The target was acetyl-CoA synthetase from Desulfococcus sp. 4484_242, possibly a single domain of it, and the binder was an 88-residue helical minibinder.

Target sequence: MKLNLSNADQVRAAFEVIMKNAGKVAPRENIVGTLLSPMVPPGQECIIGMIRDTQFGPVIMFGLGGIFVEVLKDVSFRVAPLADEDIDEMIREIKGYKILTGVRGEKAKDIESIKGVLAKLSEIVIDNPEINELDLNPVIVHEKGLSIVDSRVLIG

Starting design: GKRKKRERRMRKIKLIFLYNALLSYIRRARRKFPGDKDLEEMIKKAEEQLEEVEDDDADLEELMRLLEELAEELQKHVQKKEKEAKKQ

A model of the two together, with the target as the first chain:
Amino acid sequence: MKLNLSNADQVRAAFEVIMKNAGKVAPRENIVGTLLSPMVPPGQECIIGMIRDTQFGPVIMFGLGGIFVEVLKDVSFRVAPLADEDIDEMIREIKGYKILTGVRGEKAKDIESIKGVLAKLSEIVIDNPEINELDLNPVIVHEKGLSIVDSRVLIG
Amino acid sequence: GKRKKRERRMRKIKLIFLYNALLSYIRRARRKFPGDKDLEEMIKKAEEQLEEVEDDDADLEELMRLLEELAEELQKHVQKKEKEAKKQ
């Protein structure tokens, strides 16, 4: 499976593989997920998600955190489609933004790769209204690129 | 039971998404129509109503209904303003 997503082409390819597998291996009402190898390099754990709202359509979430969302304390939300300013604001608005830019002893993480994932997710959820929920958790953001370790898609 | 706990937790998550979707929509509306006094009054009233809601299980249904009403009112206002802007 995908181990390192270091540029926009790799992000696009990973999403296409995830969506192709979801369409081929599961009924449209079922949850489909992927799991990347535990050999993923260390980095900053993030979560990216979407829930489709009946009034607003797809609502996209970005946050810092671990595998379980019981601690959704540092998250931001925008309604798709995401403009560039929405994406910039989503990332800068989280309280832990400093962690992404680098704290003492650590180098900055690849914020541009996060923007790429958010932009592509926005396109996917607009183009595929059957997707009701999507969860990329964890997303490990490296100095160059990111790795989507686990994903879940609810169709129906 | 465990099924009811999962349903309650899922309802809270959806409420959180709806609330934040409304905030996102408000932010966009302010950018599109800066200085619109009717828009700012609608937003102010929405914020006051949301501050008055108590936090318990019965309030989740009322809060959901309130958010849906505020969203509908705001969407109608923005659509009307967009139509007026196209006529110019």
């Amino acid at each position: 499976m995908k181990l390192n997503l270091s540029n926009a082409d790799q992000v696009r390819a990973a999403f296409e593989v995830i969506m192709k597998n979801a369409g081929k291996v599961a009924p449209r009402e079922n949850i489909v997920g992927t799991l990347l190898s535990p050999m993923v390099p260390p980095g900053q754990e993030c979560i990216i998600g979407m829930i489709r709202d009946t009034q607003f359509g797809p609502v996209i979430m970005f946050g810092l955190g671990g595998i379980f969302v019981e601690v959704l304390k540092d998250v931001s939300f925008r309604v798709a489609p995401l403009a560039d300013e929405d994406i910039d604001e989503m990332i800068r608005e989280i309280k832990g933004y400093k962690i992404l830019t680098g704290v003492r002893g650590e180098k900055a993480k690849d914020i541009e790769s996060i923007k790429g994932v958010l932009a592509k997710l926005s396109e996917i959820v607009i183009d595929n209204p059957e997707i009701n929920e999507l969860d990329l958790n964890p997303v490990i953001v490296h100095e160059k690129g990111l790795s989507i370790v686990d994903s879940r898609v609810l169709i129906g | 039971g465990k099924r009811k706990k999962r349903e309650r937790r899922m309802r809270k998550i959806k409420l959180i998404f709806l609330y934040n979707a409304l905030l996102s929509y408000i932010r966009r509306a302010r950018r599109k129509f800066p200085g619109d006094k009717d828009l700012e009054e609608m937003i102010k009233k929405a914020e006051e109503q949301l501050e008055e809601v108590e936090d318990d299980d019965a309030d989740l249904e009322e809060l959901m209904r309130l958010l849906e009403e505020l969203a509908e009112e705001l969407q109608k206002h923005v659509q009307k303003k967009e139509k007026e802007a196209k006529k110019q």

The structures and binding effects described here are model predictions, and experiments might show something different.

The site centred on the target's strand residues Ile51, Val59, Phe77, Arg78 and Val79. Beside them lay loops carrying Asp53, Gln55, Phe56, Leu72 and Pro81, and an acidic helix bearing Glu85, Asp86 and Glu89. The starting binder laid its first helix across this surface, while its third helix reached the target's Gln55 and Phe56.

## Step 1: R9M

The R9M mutant showed greatly diminished predicted binding. The binder's Arg9, in the first helix, had made no steady contact with the target, yet with methionine there the binder could not be placed confidently. The mutation removed a positive charge, but the starting contacts did not explain so large a loss.

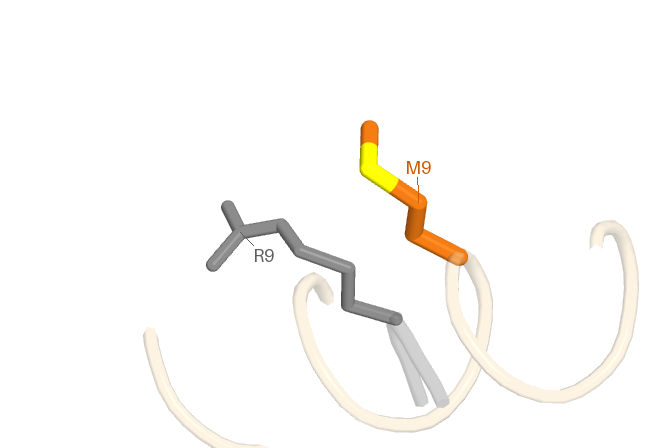
R9M laid onto the earlier design's pose, with the old side chain gray and the new one orange; target residues, blue in these close-ups, are too distant to be drawn here. The close-ups each come from a single predicted structure, whose polar contacts are dashed; a bond that most other predictions lack is treated as absent in the text.

## Step 2: K5R and I16Q

Together, K5R and I16Q were computed to be unfavorable for binding. In the binder's first helix, Lys5 had no lasting contact, whereas Ile16 rested against the target's Phe77. The variant had no reliable pose. Putting a polar amide where a hydrocarbon had met an aromatic ring was a plausible cause, though this step could not separate the mutations.

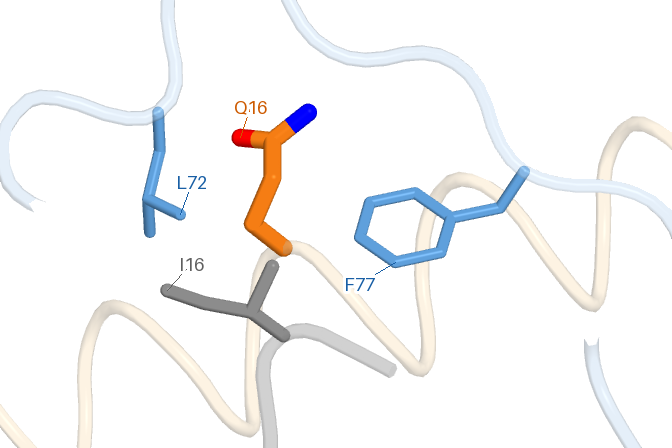
I16Q with the target's Leu72 and Phe77.

## Step 3: I16L

For I16L, the result was a large predicted loss relative to the best design so far. Leucine kept the size and hydrophobicity of the binder's Ile16, but the pose became uncertain. Isoleucine branches closer to the backbone, so the contact with the target's Phe77 may have depended on that shape. The starting pose may also simply have been easy to disturb.

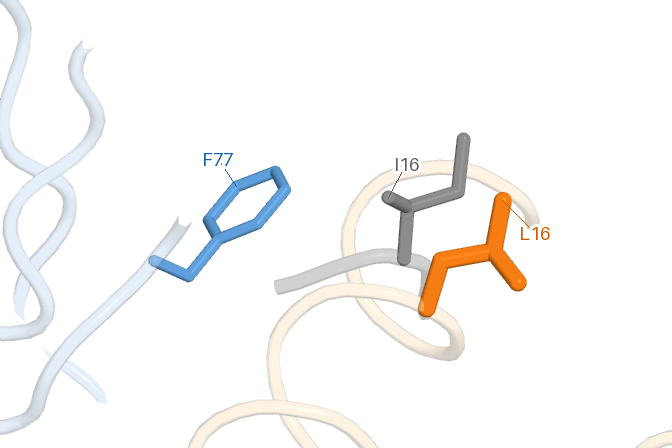
I16L laid onto the earlier design's pose, with the target's Phe77.

## Step 4: M10P and R28M

With M10P and R28M, modelled binding fell sharply. The binder's Met10 had only grazed the target's Ile51 and Glu133. Its Arg28, further along the same helix, had hydrogen-bonded to the backbone of Val79 and Pro81, packed against Val79 and formed a salt bridge with Asp86.

No dependable pose emerged, and either mutation could have been responsible. Proline tends to break a helix, and methionine can supply neither the charge nor the side-chain hydrogen bonds of arginine.

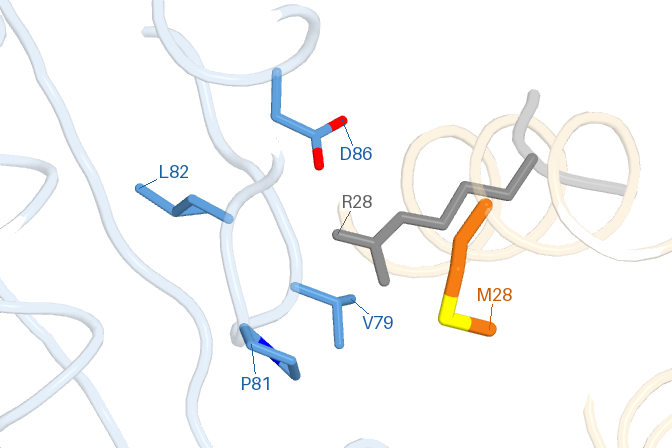
R28M with the target's Val79, Pro81, Leu82 and Asp86.

## Step 5: F17S

F17S was predicted to be strongly unfavorable for binding. The binder's Phe17 had sat in the middle of the hydrophobic patch, against the target's Met50, Ile51, Val59, Met61 and Phe77. With serine, the binder's placement was no longer clear. A small polar side chain probably left too much of this greasy surface uncovered.

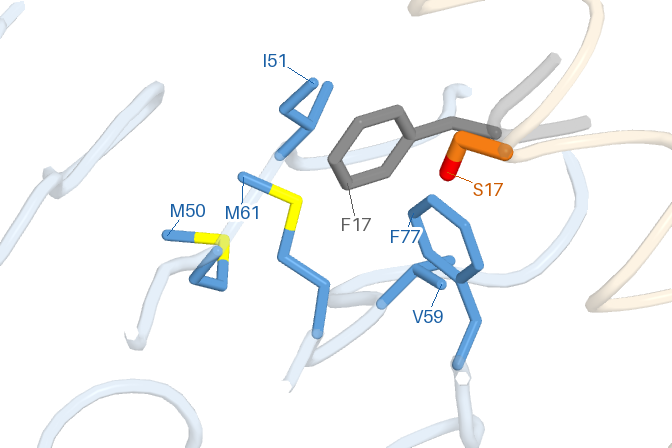
F17S with the target's Met50, Ile51, Val59, Met61 and Phe77.

## Step 6: I16A and L22F

Combining I16A with L22F gave a large computed loss against the best design so far, which was still the starting sequence. The binder's Ile16 and Leu22 had lain against the target's Phe77 and Phe56, respectively, and the variant lacked a trustworthy pose. Alanine may have been too short to reach one ring, or phenylalanine too bulky beside the other; their effects were not isolated.

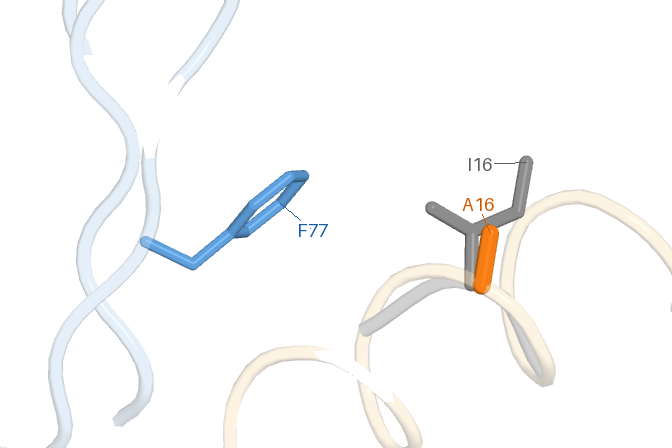
I16A laid onto the earlier design's pose, with the target's Phe77.

## Step 7: F17I and E68D

The mutant carrying F17I and E68D showed enhanced predicted binding. The binder's Ile17 kept contact with the target's Val59 and Phe77 but gave up Met50, Ile51 and Met61. In the third helix, Glu68 had packed against the target's Gln55 and hydrogen-bonded to it through backbone; the shorter Asp68 only brushed it.

Elsewhere, the binder's Leu18 gained contact with Asp53, and Tyr25 gained a hydrogen bond to the backbone of Phe56 and contact with Val79. Ile16 lost its contact with Phe77. A smaller but still hydrophobic residue at position 17 may have let the helix settle better, although neither mutation could be credited alone. Both were carried forward.

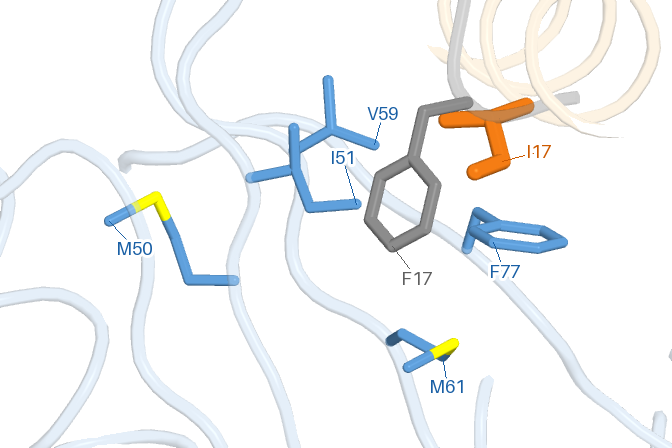
F17I with the target's Met50, Ile51, Val59, Met61 and Phe77.

## Step 8: L67S

The modelled effect of L67S was highly unfavorable. In the best design so far, Leu67 reached from the third helix to the target's Phe56, and serine made no steady contact in its place. This suggested that the ring needed hydrophobic cover from the third helix as well as the first.

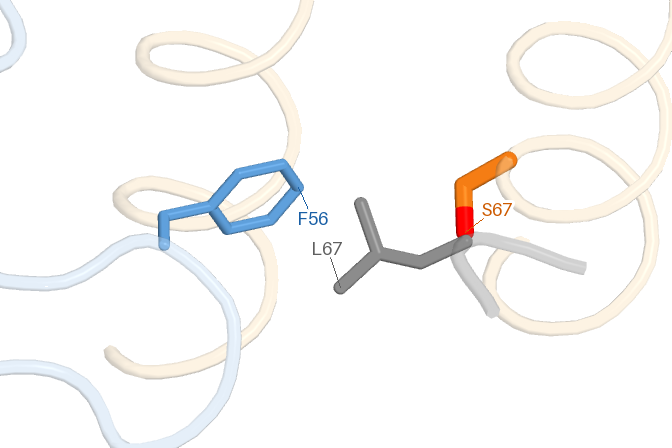
L67S with the target's Phe56.

## Step 9: I13T

I13T produced a large loss in expected binding relative to the best design so far. The binder's Ile13, in the first helix, had touched the target's Leu72 only lightly, yet threonine left the pose unresolved. Threonine keeps the branching but is shorter and carries a hydroxyl, so nonpolar bulk may have mattered here, though the faint contact hardly accounted for the size of the effect.

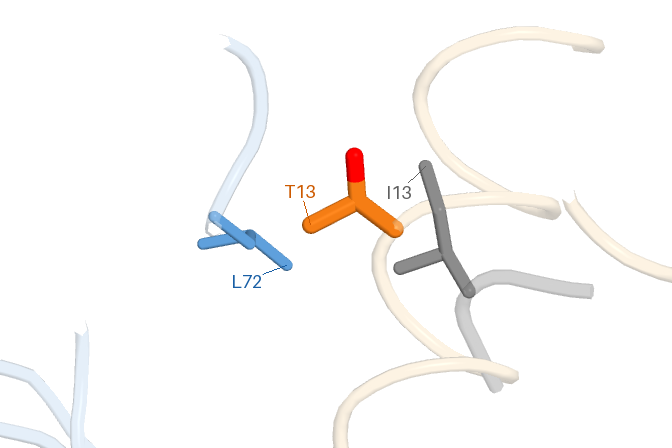
I13T with the target's Leu72.

## Step 10: A21V

In the A21V mutant, predicted binding was much diminished. The binder's Ala21 had nestled against the target's Phe56 and Val59, whereas valine contacted Phe77 instead. Although Ile17 gained contact with Ile51, Leu22 left Phe56, and Ser24 and Tyr25 lost their hydrogen bonds to the target's backbone. The binder's Arg28 also came near the like-charged Arg78. The added bulk seemed to wedge the helix out of its close fit.

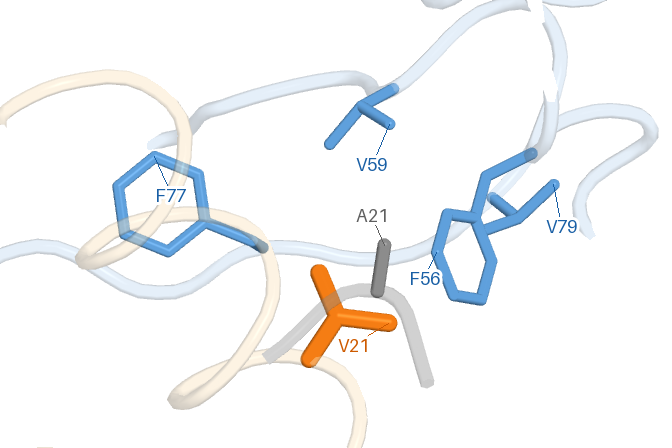
A21V with the target's Phe56, Val59, Phe77 and Val79.

## Step 11: A21L

A21L was computed to be very unfavorable for binding. Leucine retained alanine's contacts with the target's Phe56 and Val59 and extended to Phe77, Arg78 and Val79, but the pose shifted. The binder's Ile17 picked up Ile51, while Ile16 parted from Leu72, Leu22 from Phe56 and Ser24 from Arg78. As with valine, a larger residue at position 21 apparently came at its neighbors' expense, however much surface it touched itself.

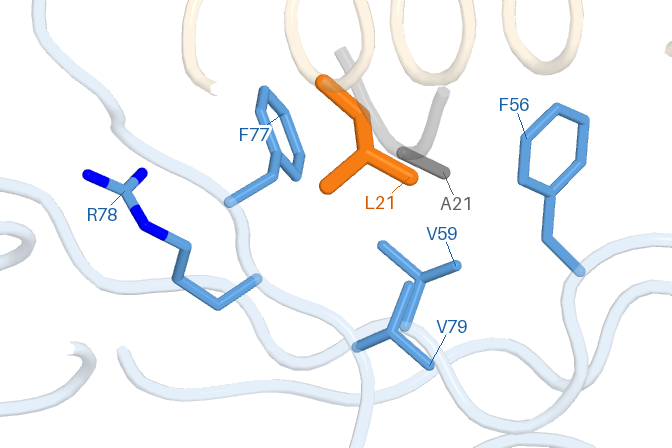
A21L with the target's Phe56, Val59, Phe77, Arg78 and Val79.

## Step 12: R27Y

For R27Y, the prediction was a large gain over the best design so far. In the starting design, the binder's Arg27 had formed a salt bridge with the target's Glu93 while lying close to Arg78, but by this step it had no steady contact. Tyrosine packed against Arg78. An aromatic ring can lie favorably along an arginine side chain, and the mutation also removed a positive charge from its vicinity. Both effects may have helped, and Tyr27 was kept.

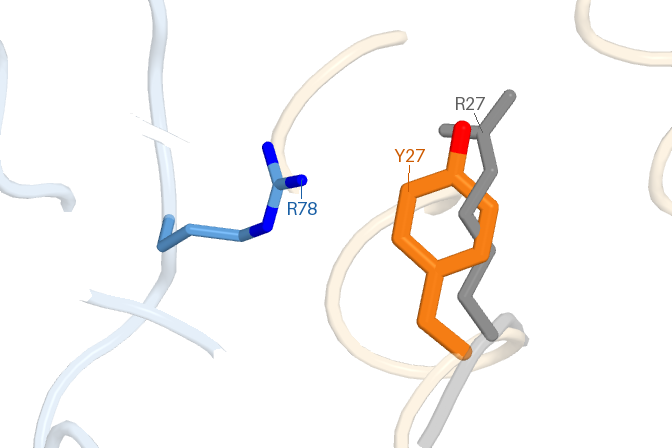
R27Y with the target's Arg78.

## Step 13: L22M

With L22M, modelled binding was diminished. Methionine contacted the target's Phe56 just as the binder's Leu22 had, so the contacts offered no clear explanation. Its more flexible, unbranched chain may have fitted the ring less snugly.

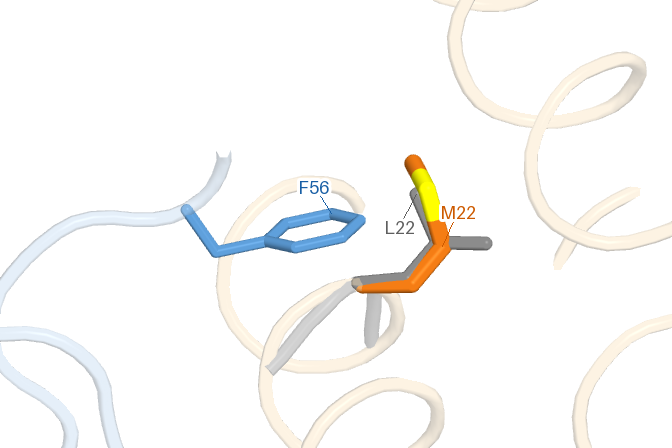
L22M with the target's Phe56.

## Step 14: K5R

On its own, K5R was predicted to be about neutral for binding and was not carried forward. Neither lysine nor arginine at binder position 5 engaged the target steadily, and the charge was unchanged. This pointed to I16Q as the likelier cause of the loss in step 2, although the surrounding design had changed since then.

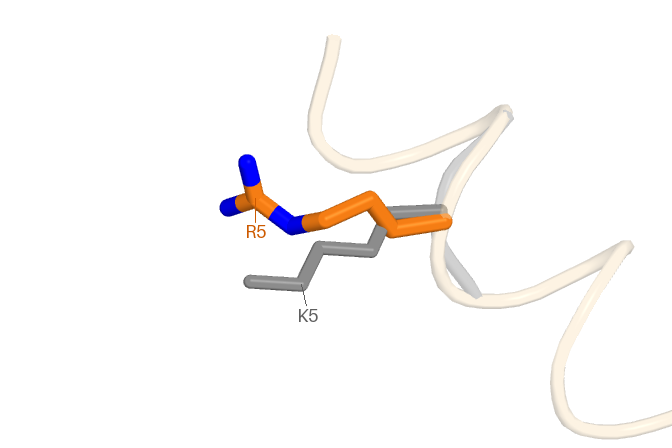
K5R with the old binder laid onto the new pose, and no target residue near enough to be drawn.

## Step 15: N20A

N20A gave a large computed loss relative to the best design so far. Like the binder's Asn20, alanine touched the target's Phe77, but the pose moved and Leu18 lost contact with Asp53. Asparagine was not seen to hydrogen-bond to the target, so its size and shape may have been what held the first helix in position.

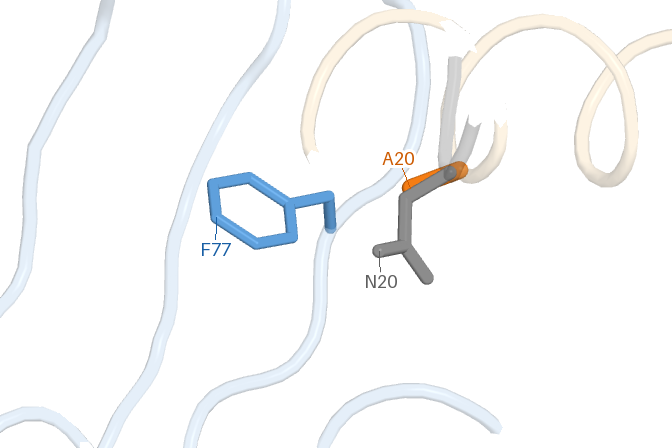
N20A with the target's Phe77.

## Step 16: Y25L

The Y25L mutant had far weaker predicted binding. Leucine preserved the binder's packing against the target's Phe56 and Val79 at this position, but not the hydrogen bond from Tyr25 to the backbone of Phe56. Ile17 also lost contact with Val59, and Ser24 its packing against Val79. Tyrosine's ring and hydroxyl together probably anchored the helix in a way that hydrophobicity alone could not.

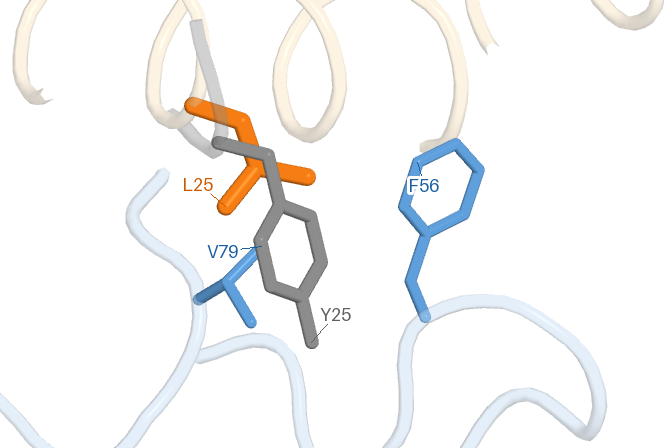
Y25L with the target's Phe56 and Val79.

## Step 17: R28K

R28K was modelled as favorable for binding and was kept. In the best design so far, Arg28 still hydrogen-bonded to the backbone of the target's Val79 and Pro81 but no longer paired with Asp86. Lysine retained those hydrogen bonds and restored the salt bridge. Its compact charged tip may have fitted between the backbone carbonyls and the carboxylate more easily than arginine's broad, flat group.

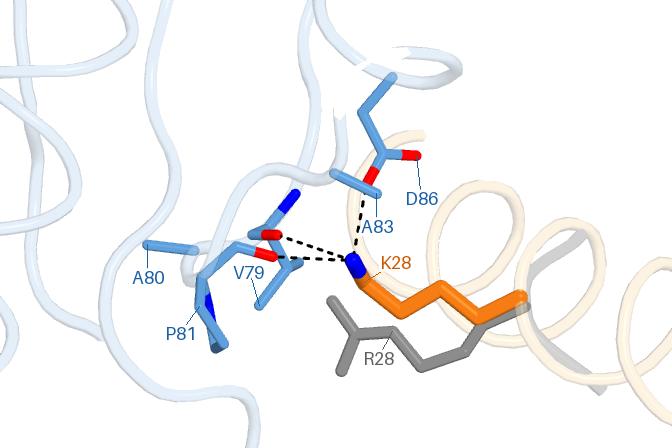
R28K with the target's Val79, Ala80, Pro81, Ala83 and Asp86.

## The resulting design

The best design overall carried F17I, R27Y, R28K and E68D. Its predicted binding was far better than that of the starting design, and its interface was modelled with confidence.

Final design: GKRKKRERRMRKIKLIILYNALLSYIYKARRKFPGDKDLEEMIKKAEEQLEEVEDDDADLEELMRLLDELAEELQKHVQKKEKEAKKQ

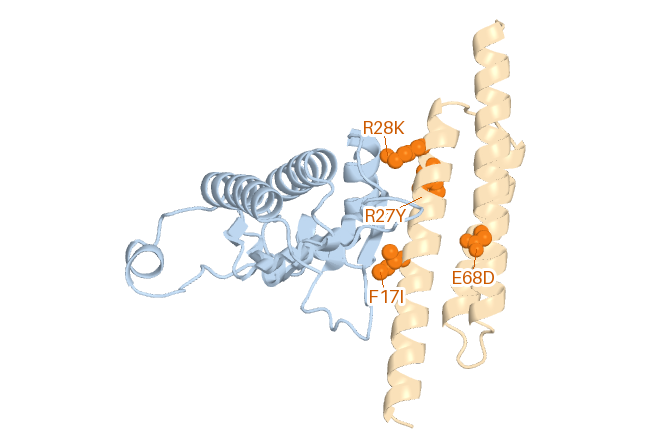
The whole final complex, with the target pale blue, the binder pale orange and the side chains that differ from the start as orange spheres.

## What the target wants

The predictions favored a helix lying closely along the target's Val59, Phe77 and Val79. Binder position 17 needed a hydrophobic side chain, with isoleucine preferred when tested alongside Asp68. Position 21 needed to stay as small as alanine, while Asn20 beside Phe77 did not tolerate trimming to alanine. Isoleucine was favored at positions 13 and 16, both of which ended up against the target's Leu72.

The target's Phe56 was enclosed by the binder's Leu18, Ala21, Leu22, Tyr25, Leu67 and Ala71. Here the predictions favored leucine at 22 and 67, and at 25 a tyrosine that could both pack and hydrogen-bond to the target's backbone. Ser24 added a hydrogen bond to the backbone of Val79.

Toward the edge of the site, the favored residues were tyrosine at 27 against the target's Arg78 and lysine at 28 between the backbone and Asp86. Other salt bridges in the final model joined the binder's Arg31 to Asp86 and Glu89, Lys14 to Asp53, and Arg9 to Glu70. Of these binder residues, only Arg9 was tested, and replacing it was costly.

The predictions argued against bulk at 21, small polar residues at 13, 17 or 67, and loss of the tyrosine at 25. Even conservative hydrophobic swaps at 16 and 22 were unfavorable, suggesting that this surface rewarded the fit of the whole helix more than extra contact by any one side chain.